# Editing an antibody Fv against an ATG1a-like kinase

The target is the rosid serine/threonine-protein kinase ATG1a-like, possibly a single domain of it.

Target sequence: MDATAEMPDAMGIIYKKALTIGTSGAVDEYMENKGSAAASYSKAMLLLSFIIGEAMNLPLKPPFSLAPAVKKQIQSYINHLQSHQCQFLTSAPFPKLSADSPNK

Starting Fv: VH: QVQLVQSGAEVKKPGSSVKVSCKASGGLFSTYSISWVRQAPGQGLEWMGGIIIIFDFANYAQKFQGRVTITADESTSTAYMELSSLRSEDTAVYYCARENLLLYYFGSPNTDDYDIWGQGTTVTVSS VL: QSALTQPASVSASPGQSITISCTGTSSDIGLSRYLSWYQQHPGKAPKLLIFDVSKRISGVSHRFSGSKSGNTASLTISGLQAEDEADYYCASSGVLTPAVFGTGTKVTVL

The two are predicted to dock like this:
């Protein structure tokens, strides 16, 4: 599934940046650099969350929207990054989204 | 433990500029939004502007547009606020405050993750 | 970008309840804005009490509660205590939009 092909140029740049950062996190995880891995995962998760949660509110031309399947794919990747990050820490740096989350 | 440490007090003449620093320690600076809030003696809190670190995106209150510049240096985990063309009414305590943007999307039960303020920097503008 | 409107002062005796209002426009207090409440004791930086209208920060007494109706948010302090004497500010913010503070309310415990 090619989420990049369904994004405007600006969001595509942010999405590719998020994937690059996530890959750097995976390399750091493999190299056992846990702090750097967790930091990279947090940054990638933030960028991806912005794309699926806030980008539609930007005054872009054309207006930004995502196909539901693409949004689901991105959310699945966010969950994957969060799962890997939780494996490194004695406690999760952030819980999964819940009813108490500001962006539920 | 996240902490914000600001630069020291300043005494300035009208027409000059001041640049206040705000160094973050602990946590992940890239995921922060840093706001600058001032409080004149006996007055309320006034939001001046803020920066979203990961986007290098600053926005400003209309009142300060053109006089304030907010920047950040990720390599030193430091945010800066520069206010130019100082007047006596700019005499105030200037605070930096951090918001962790991940909390908007992922939540946290720990209060220390939502809002952290620097100690304040007193700027006095007098002849 | 007007400040949110709060009463200048509110006072009550220990054990009583008070409510502080915070009124803005629909764009200030609308659905996509985060409404928070801060407490500030003299000489100290503000402290966050309530975020997103009604969510208490961990460690904040259940005597503090928040609500919103229309363009008005409210902070209620029940069982007023001497240490509650402080200045209180509402604030409205968004992820990509400017924040705005309320005018502030001085709470006096009689």

Every structure and outcome here is a model's prediction, plausible but never measured.

## 1. Heavy F55L + F106L + G107P

With each chain numbered sequentially, heavy F55 sits in CDR-H2, against target L47 and F50. In CDR-H3, heavy F106 lies on target M45, I78 and L97, while heavy G107 grazes target F94 and P95.

The short version for this mutant: likely worse binding. The model cannot place it with confidence, so there are no new contacts to read. Two aromatic rings go and a loop stiffens all at once, and the effects cannot be separated. The starting Fv remains the running best.

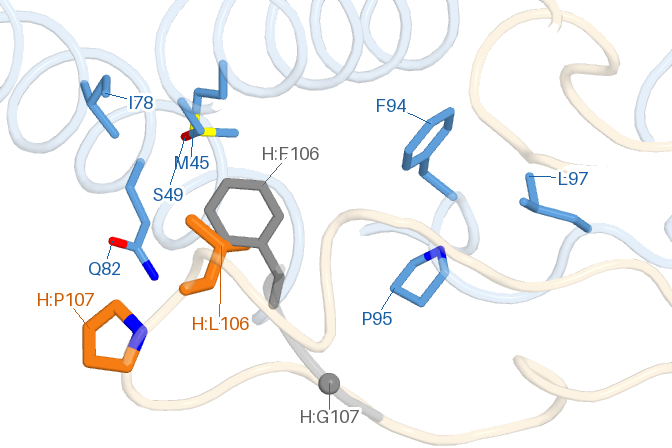
Heavy F106L + G107P near target M45, I78, F94 and L97, with old side chains in gray, new ones in orange and target residues in blue. Only one of the repeated predictions is pictured each time, with dashes for its possible hydrogen bonds; the text follows the consensus of the predictions, so the two can differ.

## 2. Heavy L103T + Y104N + P109F

All three edits fall in CDR-H3. Heavy L103 rests on target F94 and heavy Y104 on target P102, whereas heavy P109 has no lasting contact.

The predicted verdict is a large loss, and no reliable pose emerges. Small polar side chains may cover those nonpolar partners poorly, and removing a proline could also change the loop's shape.

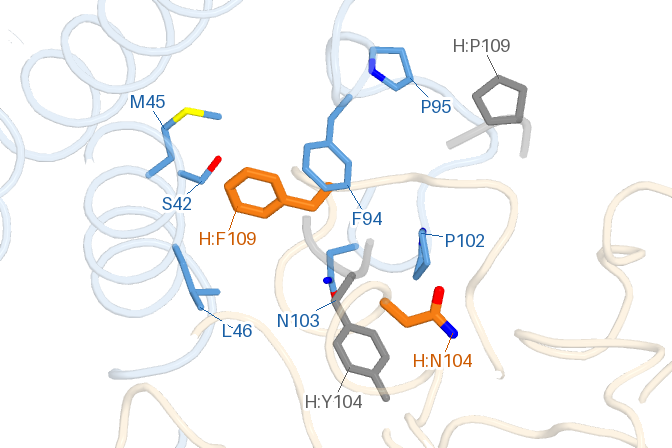
Heavy P109F + Y104N, overlaid on the earlier pose, with target M45, L46, F94 and P102.

## 3. Heavy F106L + G107P

This pair returns with heavy F55 left intact. It replaces the ring that spans target M45, I78 and L97, and the glycine beside target F94 and P95.

Carrying these edits, the Fv is expected to bind far less well than the running best. Its placement is uncertain. In this background, perhaps a shorter side chain and a restricted backbone keep CDR-H3 from seating. Mutant 1 loses less and differs only by heavy F55L, which suggests that leucine there softens the damage.

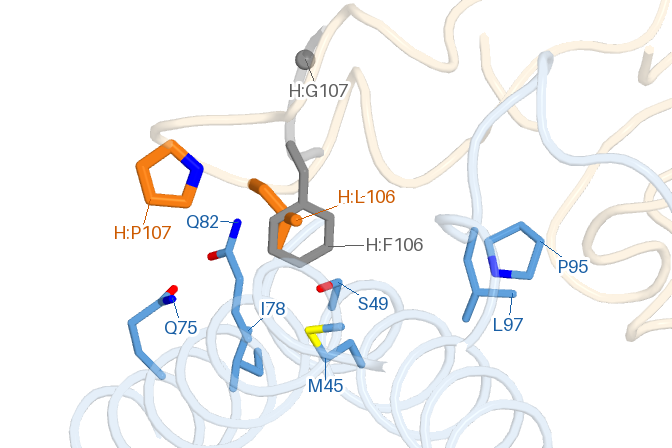
Heavy F106L + G107P with target M45, S49, I78, P95 and L97.

## 4. Heavy L28W + Y104T + Y105L

Heavy L28, in CDR-H1, meets target A39 and K43. Heavy Y104 touches target P102, and heavy Y105 stretches across the target's helical L46, S49 and E54.

So, this mutant versus the running best: it is predicted to bind far more weakly, and it finds no convincing pose. Tryptophan may be too bulky at heavy 28, and leucine at heavy 105 lacks the ring and hydroxyl that suit a partly polar patch. No single edit can be blamed.

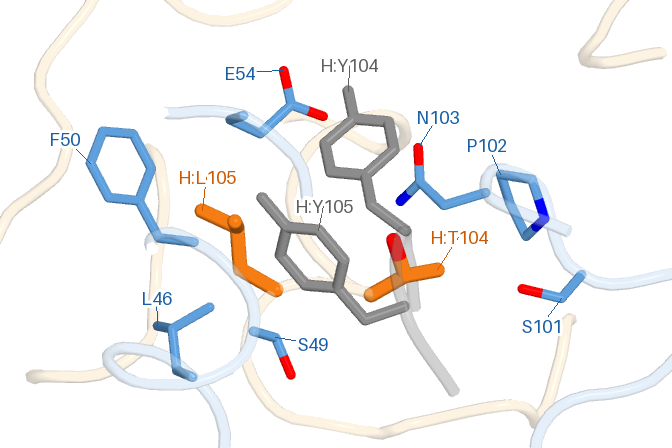
Heavy Y105L + Y104T, overlaid on the earlier pose, near target L46, S49, E54 and P102.

## 5. Heavy I54L + S108N

Heavy I54, in CDR-H2, nestles among target K43, L46 and L47. Heavy S108, in CDR-H3, makes no consistent contact.

In short, binding is likely much worse, and the model settles on no dependable arrangement. Isoleucine and leucine are the same size but branch at different carbons, which could matter in a snug site. An indirect effect of heavy S108N on its loop is also possible.

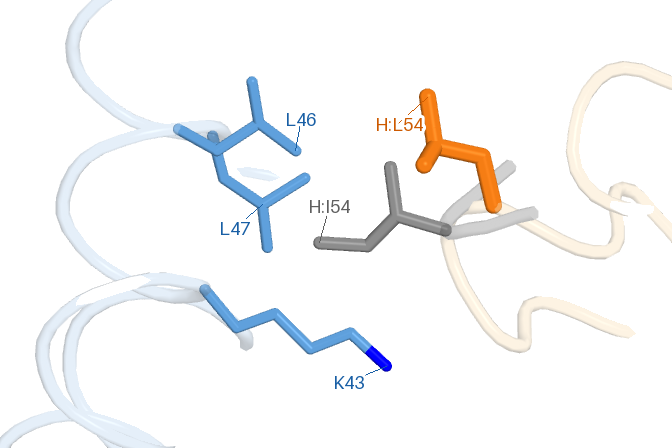
Heavy I54L beside target K43, L46 and L47.

## 6. Heavy F55L + T111N

The heavy F55 ring, which lies on target L47 and F50, becomes leucine again. Its companion edit is at heavy T111, a CDR-H3 residue with no regular partner on the target.

The computed verdict is a gain, and this mutant becomes the running best. Heavy L55 touches target I14 and F50, while heavy N111 stays uninvolved. The pose shifts, bringing heavy I52, L101 and Y105 onto target F50. Heavy I54 lets go of target L46, and light L96 of target F50.

The smaller leucine plausibly lets the heavy loops gather around the target's phenylalanine. That agrees with the comparison of mutants 1 and 3, although heavy T111N may contribute too.

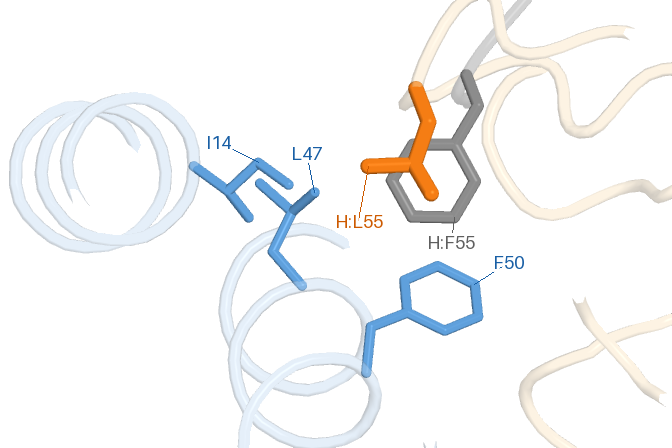
Heavy F55L among target I14, L47 and F50.

## 7. Light V95L + L96G

In the new running best, these CDR-L3 neighbors both reach target E54. Light V95 also contacts target F50, and light L96 contacts L58 in a target loop.

With both edits, the Fv underperforms the running best in predicted binding. Light L95 keeps only target E54, and light G96 merely brushes target L58. As the pose moves, heavy I54 regains target L46, but heavy I52 and L101 leave target F50. Glycine has no side chain to bury, so thinner hydrophobic packing is a reasonable explanation.

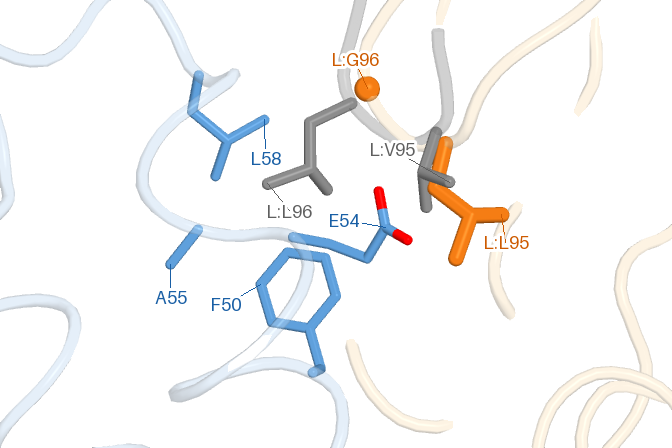
Light V95L + L96G facing target F50, E54 and L58.

## 8. Heavy N100D + F106L + G107P

Heavy F106 now rests on target M45 and I78. Its fellow CDR-H3 residues, heavy N100 and G107, hold no stable contact.

Set against the running best, this mutant is predicted to bind tighter, and all three edits are carried forward. Heavy L106 keeps target M45, while heavy D100 and P107 pick up no firm partner. In the adjusted pose, heavy I54 returns to target L46, light L96 trades target L58 for F50, and heavy I52 and L101 come off target F50.

The contacts alone do not explain the gain. The pair that is so costly in mutant 3 now accompanies heavy F55L, N100D and T111N, so its effect appears to depend on context, perhaps through the conformation of CDR-H3.

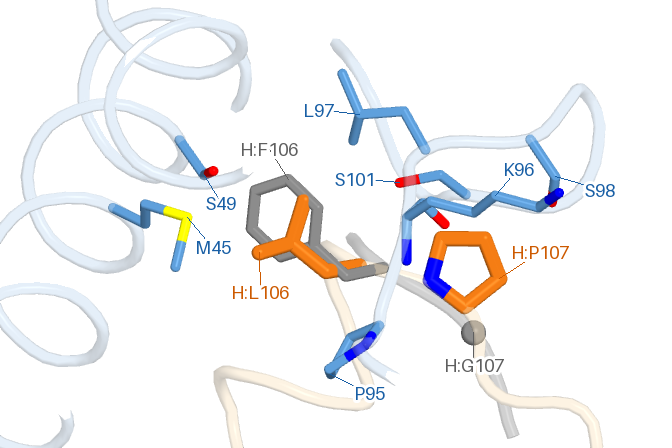
Heavy F106L + G107P near target M45, S49, P95 and L97.

## 9. Heavy P107G + light L96G

Heavy P107, which has no persistent contact, reverts to glycine. Light L96 gives up the side chain that sits on target F50.

The short version here: likely much worse binding. Heavy G107 only skims target P95, and light G96 holds on to nothing. A floppier CDR-H3 and a lost hydrophobic contact could each matter. Light L96G is shared with mutant 7, which makes it a suspect without isolating it.

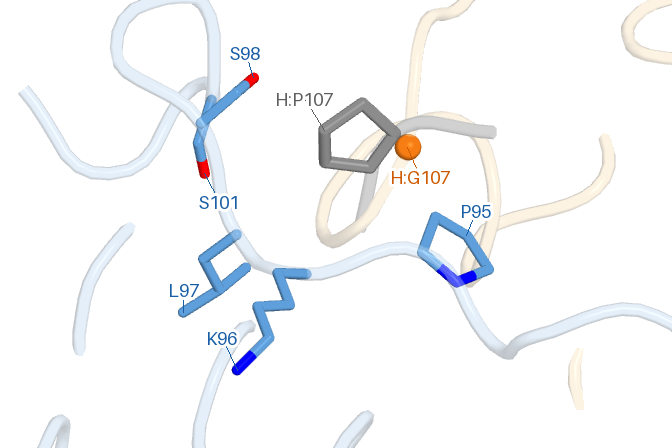
Heavy P107G alongside target P95, K96 and L97.

## 10. Heavy Y104W + light Y34W + light K55R

These positions lie in CDR-H3, CDR-L1 and CDR-L2, respectively. None engages the target consistently in the running best.

The model's verdict is a large loss. Light W34 reaches target N103, near the end of the chain, but the other new residues find no steady partner. The Fv shifts: light L96 gains target L58, while heavy L102 loses target L46 and heavy Y105 loses target F50. Peripheral contacts seem a poor exchange for packing on the helical surface.

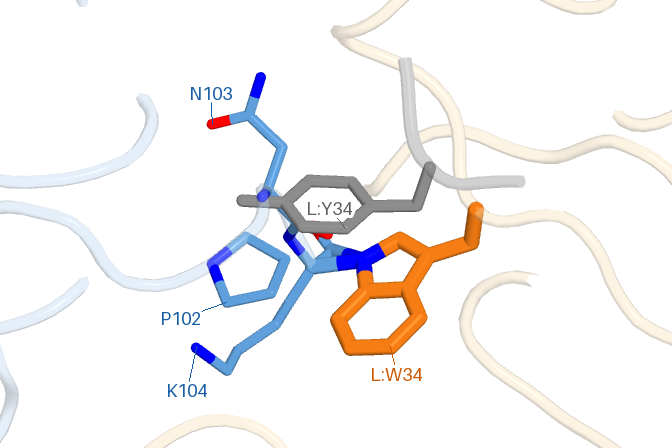
Light Y34W next to target P102, N103 and K104.

## 11. Heavy L102F + L103P

Heavy L102, in CDR-H3, fits against target S42, M45 and L46. Heavy L103 no longer has a regular contact.

The Fv bearing this pair falls far short of the running best in modelled binding. It adopts a different pose, in which neither new residue stays on the target. Phenylalanine may not fit the leucine's niche, or the adjacent proline may bend the loop away.

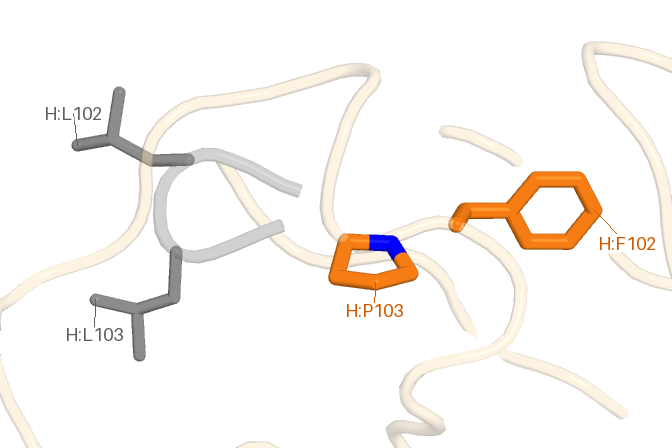
Heavy L102F + L103P, with the old binder overlaid on the new pose and no target residue near enough to draw.

## 12. Heavy L101Y + light Y34Q

Heavy L101 is another CDR-H3 contact for target L46. Light Y34, in CDR-L1, has no fixed partner.

So, compared with the running best, this mutant is expected to bind far more weakly. There is no trustworthy pose to inspect. A larger, hydroxyl-bearing ring might crowd target L46, though losing the light-chain tyrosine could also unsettle the loops.

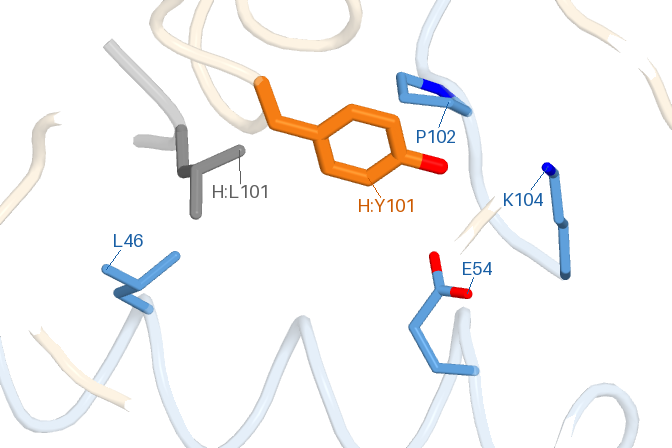
Heavy L101Y, overlaid on the earlier pose, with target L46, E54, P102 and K104.

## 13. Heavy T31I + P107E

Heavy T31 approaches target L46 from CDR-H1. Heavy P107 constrains the CDR-H3 backbone without a lasting target contact.

Put briefly, binding is likely much worse, and the complex cannot be modelled confidently. Isoleucine may overfill the space by target L46, while glutamate adds charge and releases the backbone. As in mutant 9, removing the proline accompanies a large loss, but again alongside another edit.

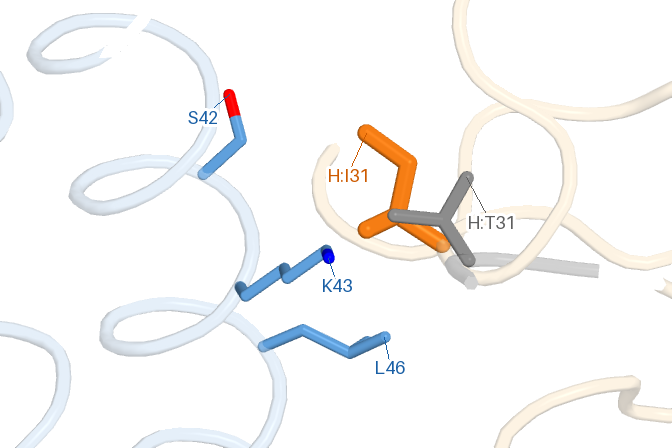
Heavy T31I beside target S42, K43 and L46.

## 14. Heavy L55F + L102N

Heavy L55, which touches target I14 and F50, goes back to phenylalanine. Heavy L102, on target S42, M45 and L46, becomes a polar residue of similar size.

The predicted verdict for the pair: a large loss. The pose is too uncertain to interpret. Burying an amide against methionine and leucine would probably be costly, and the reversion may undo the fit around target F50.

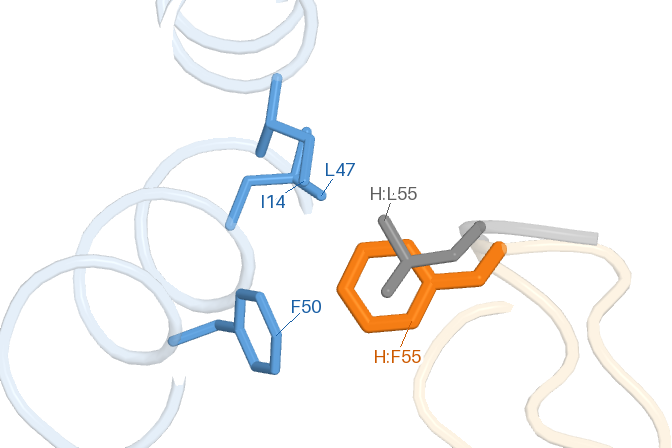
Heavy L55F with target I14, L47 and F50.

## 15. Heavy L102Y + light S32G

This time tyrosine replaces heavy L102 against target S42, M45 and L46. Light S32, in CDR-L1, only just reaches target N57.

With these edits, the Fv trails the running best by a wide margin in predicted binding. Heavy Y102 hydrogen-bonds to the backbone of target S42 and contacts target L46 and F94, while light G32 still grazes target N57. However, the pose shifts, and neither heavy 102 nor heavy L106 now covers target M45. The new hydrogen bond apparently does not repay that loss.

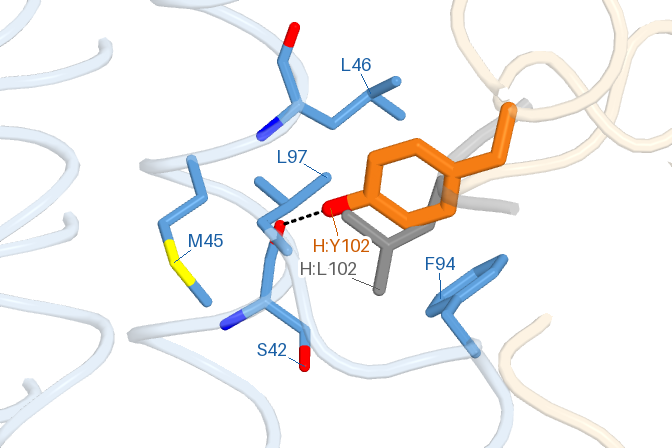
Heavy L102Y among target S42, M45, L46 and F94.

## The overall best and what the target favors

Mutant 8 is the overall best, carrying heavy F55L + N100D + F106L + G107P + T111N with an unchanged light chain. It is predicted to bind far better than the start, with moderate confidence in the modelled interface.

Final Fv: VH: QVQLVQSGAEVKKPGSSVKVSCKASGGLFSTYSISWVRQAPGQGLEWMGGIIIILDFANYAQKFQGRVTITADESTSTAYMELSSLRSEDTAVYYCAREDLLLYYLPSPNNDDYDIWGQGTTVTVSS VL: QSALTQPASVSASPGQSITISCTGTSSDIGLSRYLSWYQQHPGKAPKLLIFDVSKRISGVSHRFSGSKSGNTASLTISGLQAEDEADYYCASSGVLTPAVFGTGTKVTVL

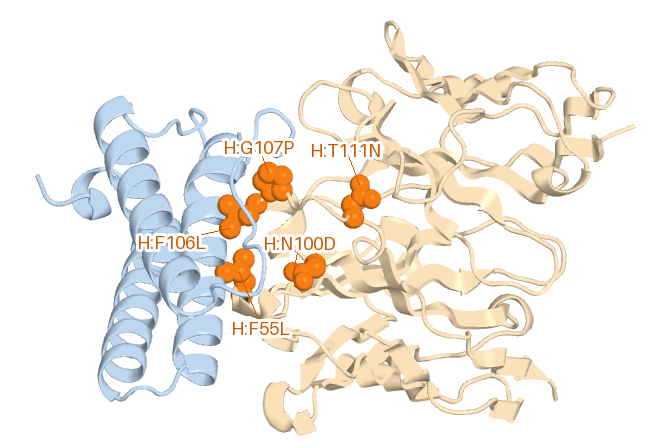
The whole final complex, with the target in pale blue, the binder in pale orange and side chains that differ from the start as orange spheres.

The predictions favor a close, mostly aliphatic fit over the target's helical M45, L46, L47 and F50. Heavy T31, I54, L101 and L102 surround target L46, and heavy L102 and L106 cover target M45. Heavy L55 and light V95 and L96 meet target F50, while heavy L28 and S30 flank target K43. Heavy Y105 supplies an aromatic ring across target L46 and F50 and a hydrogen bond to target E54. The heavy I54 backbone makes another to target K17.

They also favor keeping heavy D100, P107 and N111, which may shape CDR-H3 without gripping the target. Because the edits come in groups, preferences at single positions remain inferences. On that evidence, the model favors leucine at heavy 55, 101 and 102, isoleucine at heavy 54 and tyrosine at heavy 105. It disfavors added bulk at heavy 28, 31 and 101, aromatic or polar replacements at heavy 102, glycine at light 96, and contacts with the target's tail gained at the expense of its hydrophobic helical face.